Q: A phenylalanine lies on a strand amid the site, near the target's glycine-tipped tail. The target is the molybdopterin synthase sulfur carrier subunit from Celerinatantimonas: MITIRLFARLREQIGQPLLQWELSEPMTIRALLDALITDDFRWQTLTETEVLCAVNHQQVTFEQVLKSGDEVAFFPPVTGG

The starting design is a 68-residue helical minibinder: QTVEEVYRRPGMAPIERAVYVAHNAPSEEELLSLLEALAREAPPEERSDAEWAVRWALNYGRRRFRSQ

Computed backbone of the complex, before any changes:
């Protein structure tokens, strides 16, 4: 079981600030996103713009492998000038 | 405009403030000062988001200064 946390416009687009996801085996964040999109097409919005991800408050790439008990978060970047 | 002036703009969500500060604070001292303010000033309904954002920004932003 992992926790998925959303912020800002991603929270609004998906309609939830938090959800729990059953993790039967370790998987990358990229694979997780593919599974989420299969479950609910609204998740495709995360592929349409730049999105940052973090695991347990540490920014990671989408190749990070998740394990049970992890918290993964998605949030948009802030474009500095 | 200073980092603090941008940080204090109305209508920014806690994560947006944290991301901005983490990328743009000119010193570790200012990074820590603004993150402390973020945690302290969050209203009750935003406190969980603010605390999450501060922990993320500490991890990310302090790495900018470790090699100095």
């Amino acid at each position: 079981m992992i926790t998925i946390r959303l912020f800002a416009r991603l929270r609004e687009q998906i309609g939830q600030p938090l959800l729990q996801w059953e993790l039967s085996e370790p998987m990358t964040i990229r694979a997780l996103l593919d599974a989420l999109i299969t479950d609910d097409f609204r998740w495709q919005t995360l592929t349409e713009t730049e999105v940052l991800c973090a695991v347990n408050h540490q920014q990671v790439t989408f190749e990070q492998v998740l394990k049970s008990g992890d918290e993964v978060a998605f949030f948009p970047p802030v474009t500095g000038g | 405009q200073t980092v603090e002036e941008v940080y204090r703009r109305p209508g920014m969500a806690p994560i947006e403030r944290a991301v901005y500060v983490a990328h743009n604070a000119p010193s570790e001292e200012e990074l820590l000062s603004l993150l402390e303010a973020l945690a302290r000033e969050a209203p009750p309904e935003e406190r969980s988001d603010a605390e999450w954002a501060v922990r993320w920004a500490l991890n990310y932003g302090r790495r900018r200064f470790r090699s100095q």

How do they meet?

A: That phenylalanine, target F75, touches binder I15 and V19 from helix 2, and W52 and W56 from helix 4. All structures here are predicted, and the binding outcomes are computed from their interfaces, not measured. Each step alters the incumbent, the best binder so far.

Q: What does A25→S do, in a binder loop with no stable target contact?

A: It is predicted to be beneficial and enters the incumbent. S25 also stays clear of the target. Binder E16 gains contact with target A8, but any link is indirect.

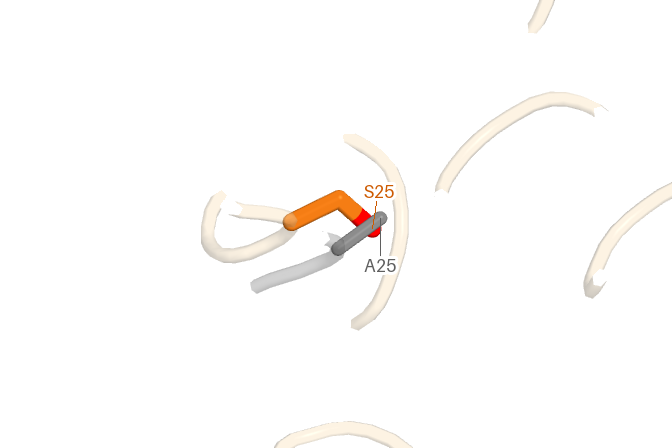
A25→S, with the old side chain gray and the new orange; target residues, blue elsewhere, are too distant to appear. Dashes in these pictures mark polar contacts in a single prediction; the text goes by what most predictions agree on, which may be fewer bonds.

Q: What about I15→L, E16→D and R63→L together? I15 touches target F7 and F75, E16 touches A8 and V78, and R63 grazes Q58.

A: The variant is far less likely to bind, by the model. L15 keeps both rings, but the shorter D16 only brushes V78, and L63 has no lasting partner. The binder shifts, gaining bonds to target R5, while its V19, Y20 and W52 each lose an interaction. No single substitution can be blamed.

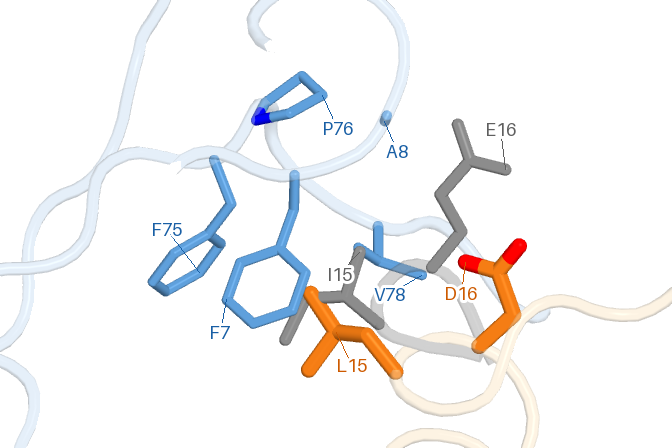
I15→L and E16→D beside target F7, A8, F75 and V78.

Q: And I15→T alone, against those two target phenylalanines?

A: That is predicted to be deleterious. T15 keeps F7 but loses F75, probably because a smaller, more polar side chain covers this hydrophobic patch less well.

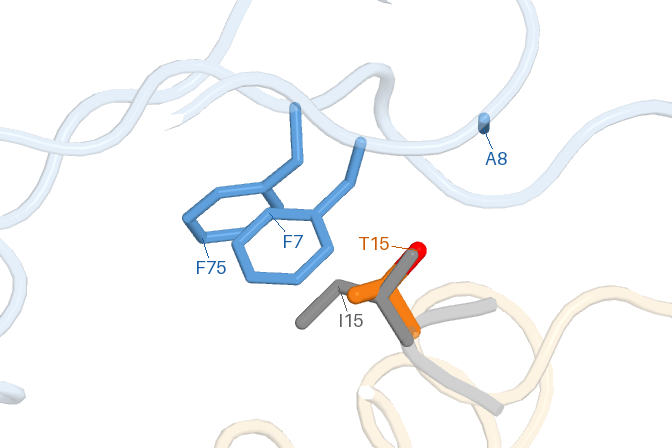
I15→T with target F7, A8 and F75.

Q: Suppose I15→T comes with W56→F, where tryptophan rests on target H57, Q59 and F75?

A: By the model, binding is less likely than for the incumbent. F56 trades target H57 for A54, and binder H23 and R63 engage target Q59 and Q58. T15 again misses F75, which may outweigh those gains.

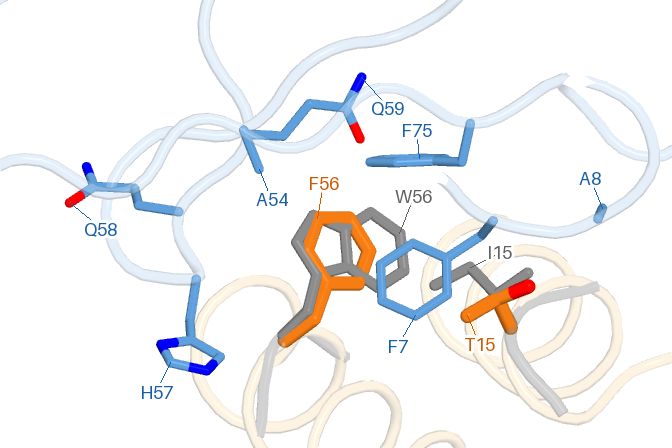
W56→F and I15→T among target F7, A54, H57, Q59 and F75.

Q: How do Y20→V, D49→W and W56→T fare? Y20, in helix 2, lies against target V78; D49, in helix 4, touches target F7 and forms a salt bridge with R11.

A: They are predicted to be strongly deleterious, and the binder cannot be placed reliably. Losing the charge pair and two aromatic contacts could each contribute.

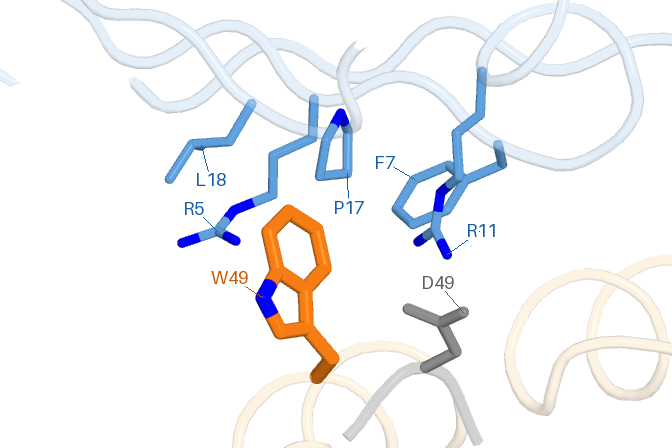
D49→W near target R5, F7 and R11.

Q: What if I15→T is paired with Y20→F, removing the hydroxyl from the ring on target V78?

A: The pair is less likely to bind, by the model. T15 lacks the F75 contact, F20 only skims V78, and binder E16 leaves target A8. Threonine alone could account for a decline.

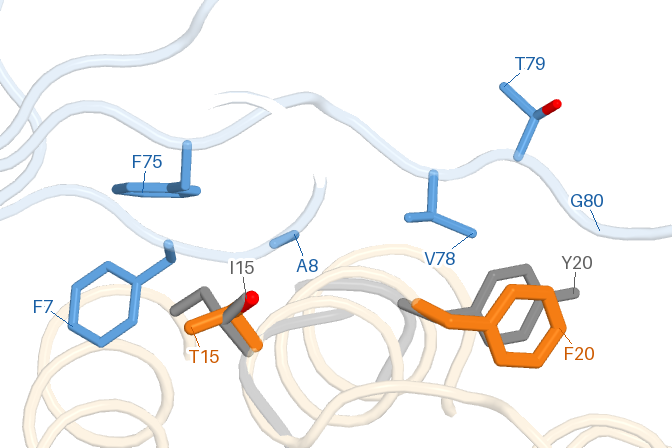
I15→T and Y20→F with target F7, F75 and V78.

Q: Next come Y20→L, W52→N and R55→M. W52 touches target R5, F7, H57, A73 and F75, hydrogen-bonding to H57 and E71; binder R55 also leans on H57. What happens?

A: This step is predicted to be strongly deleterious, leaving no dependable bound arrangement. Asparagine probably cannot fill the broad seat that tryptophan occupies, though the other substitutions may share the blame.

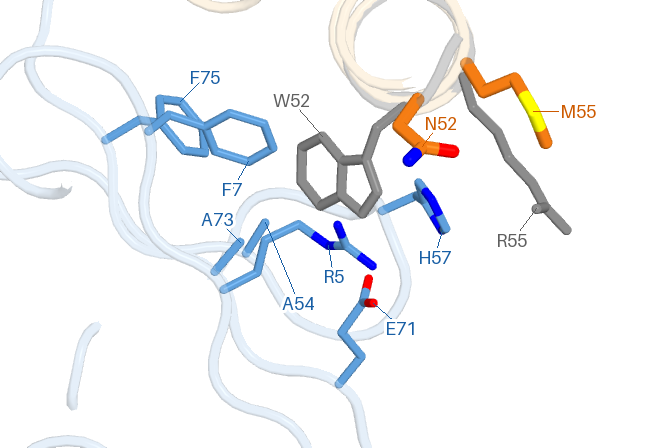
W52→N and R55→M laid onto the earlier design's pose, near target F7, H57, E71 and F75.

Q: And Y20→V with D49→E, shrinking the side chain on target V78 and lengthening the acid at R11?

A: Binding becomes less likely, by the model. V20 still touches V78, and E49 keeps both F7 and the salt bridge, so the contacts do not explain the decline.

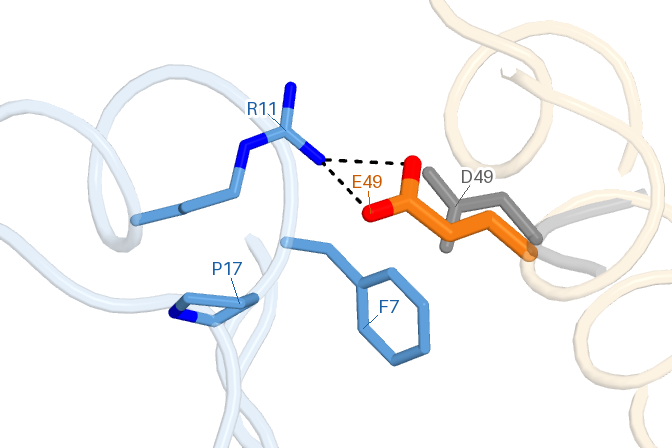
D49→E beside target F7, R11 and P17.

Q: What about I15→V, at the target's phenylalanine pair, with L58→R, at a helix 4 position lacking a regular partner?

A: Together they are predicted to be beneficial, and both join the incumbent. V15 retains F7 and F75, while R58 stays off the target. Valine resembles threonine in shape, suggesting that nonpolar character preserves the F75 contact, but neither substitution can claim the gain alone.

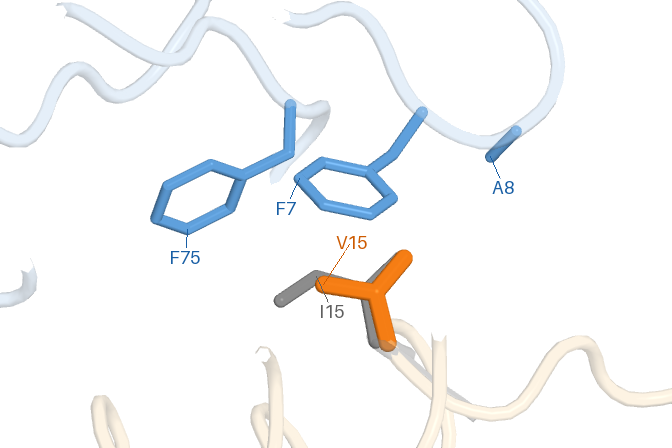
I15→V with target F7, A8 and F75.

Q: Binder N59, in helix 4, hydrogen-bonds to the backbone of target H57 and touches Q58. What does N59→Y do?

A: It makes the design far less likely to bind, by the model. Y59 touches both residues but loses the hydrogen bond, which apparently needs the short amide's geometry.

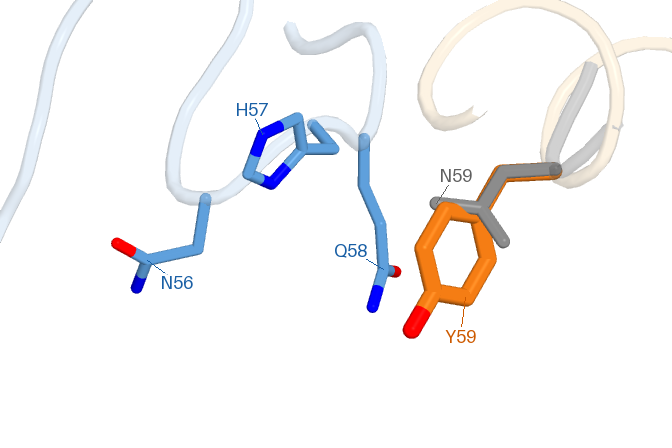
N59→Y against target N56, H57 and Q58.

Q: Y20 now spans target V78, T79 and G80, while W56 still meets H57, Q59 and F75. How about Y20→F plus W56→F?

A: The combination is predicted to be deleterious. F20 holds only V78, F56 adds target A54, and binder W52 loses target F75. Looser packing may be the cost.

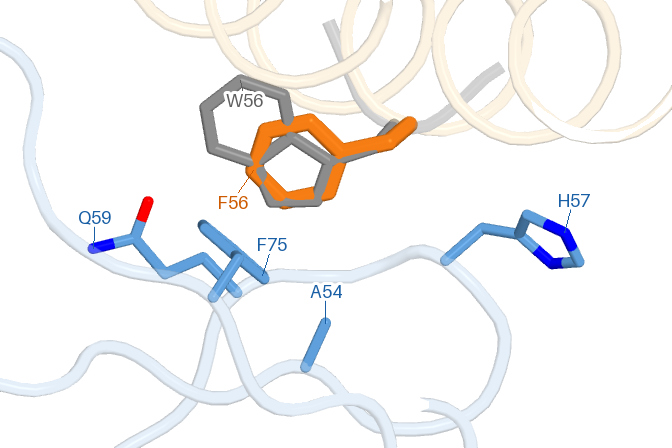
W56→F with target A54, H57, Q59 and F75.

Q: And Y20→F and W56→F with V15→T, where valine touches target F7 and F75?

A: This variant too is less likely to bind than the incumbent, by the model. T15 loses F75, F20 loses T79 and G80, and F56 swaps H57 for A54, plausibly weakening both helices' hold.

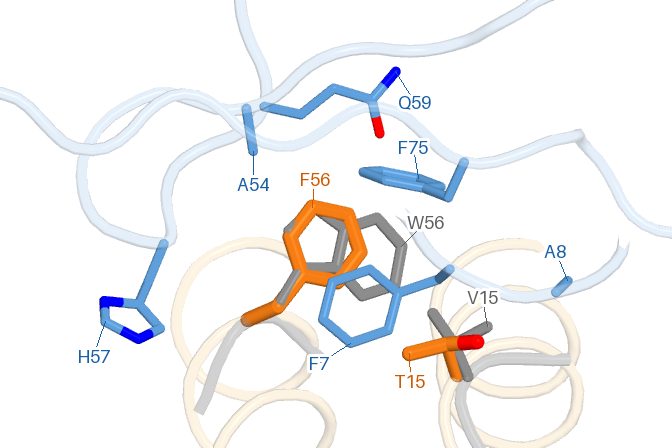
W56→F and V15→T near target F7, A54, Q59 and F75.

Q: What if V15→T and W56→F come instead with S33→A, off the interface in helix 3?

A: The set is predicted to be deleterious. A33 finds no partner, and F56 keeps tryptophan's contacts while adding target A54. T15's separation from target F75 is again a possible cause.

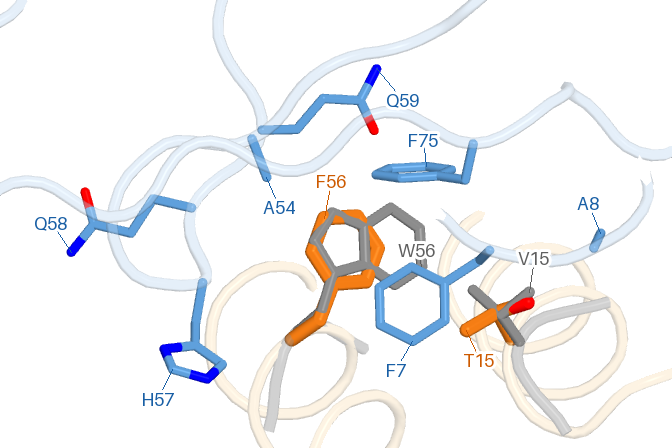
W56→F and V15→T beside target F7, H57, Q58 and F75.

Q: What does Y20→F do by itself, along the target's tail?

A: It is predicted to be neutral, so the incumbent stands. F20 retains target V78 and G80, though not T79. The hydroxyl seems dispensable, pointing to W56→F as the liability in their earlier pairing.

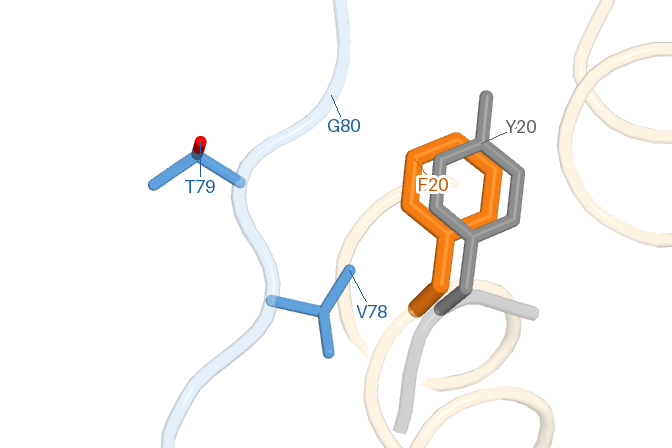
Y20→F along target V78, T79 and G80.

Q: And D49→I, replacing the acid that meets target F7 and R11?

A: Binding is far less likely, by the model, and no trustworthy pose emerges. Isoleucine cannot pair with arginine's positive charge, which suggests that the salt bridge anchors the binder.

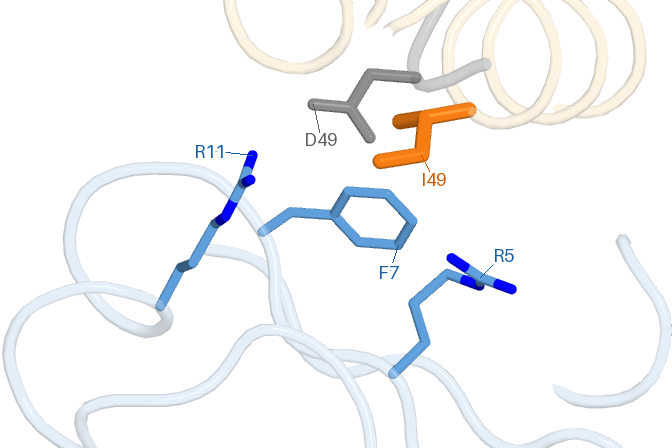
D49→I near target R5, F7 and R11.

Q: Suppose Y20→F and W56→F, at the target's tail and F75, come with A53→G, at a helix 4 position without stable target contact?

A: The trio is predicted to be beneficial and becomes the incumbent. F20 spans target V78, T79 and G80, and F56 meets A54, Q59 and F75. Binder V6 reaches target G80 and binder H23 hydrogen-bonds to Q59, though V19 leaves V78. Only G53 distinguishes this from the earlier pair. It makes no target contact, so removing the methyl may let the nearby rings settle differently.

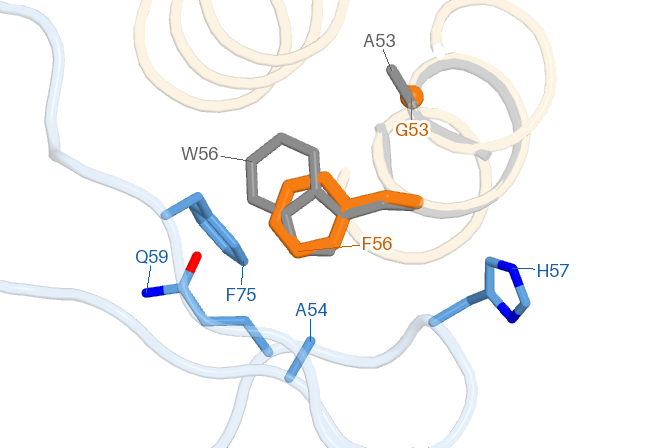
W56→F and A53→G with target A54, H57, Q59 and F75.

Q: In this incumbent, V15 touches only target F7. What does V15→T do here?

A: It is predicted to be neutral and is not kept. T15 holds F7, binder R9 hydrogen-bonds to the backbone of target G80, and V19 regains V78. Threonine may be tolerated because there is no F75 contact left to lose.

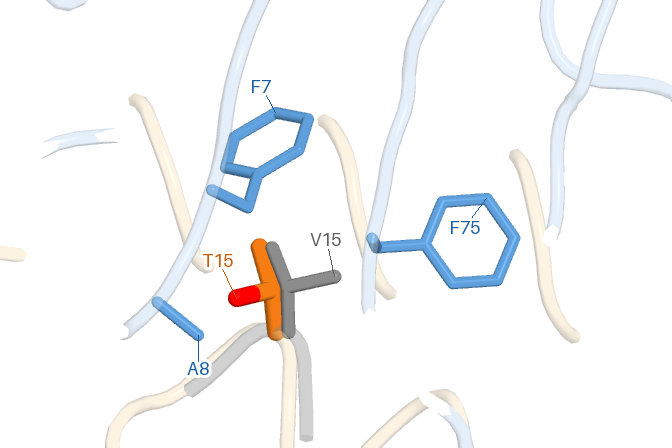
V15→T beside target F7, A8 and F75.

Q: Which design is best overall?

A: The one carrying I15→V, Y20→F, A25→S, A53→G, W56→F and L58→R, which by the model is far more likely to bind than the start: QTVEEVYRRPGMAPVERAVFVAHNSPSEEELLSLLEALAREAPPEERSDAEWGVRFARNYGRRRFRSQ

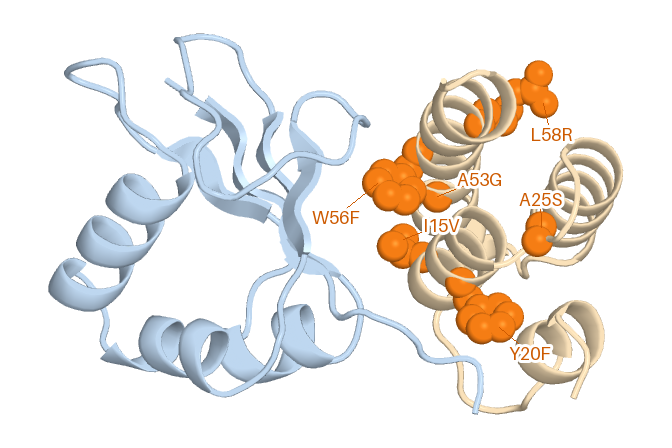
The final complex, with the target pale blue, the binder pale orange and side chains that differ from the start as orange spheres.

Q: What does this target want from a binder?

A: The predictions favor a helix presenting D49 to target R11, N59 to the backbone of target H57, and W52 across F7 and F75, with hydrogen bonds to H57 and E71. Single substitutions support D49 and N59; the case for W52 rests on its contacts and a combined step.

They also favor a branched hydrophobic residue at binder position 15 against target F7, and an aromatic ring at 20 along the tail. At binder 56, facing target Q59 and F75, they favor tryptophan, or phenylalanine when G53 and F20 accompany it. They disfavor a hydrophobic residue at 49, a bulky ring at 59, and threonine at 15 wherever it costs contact with target F75.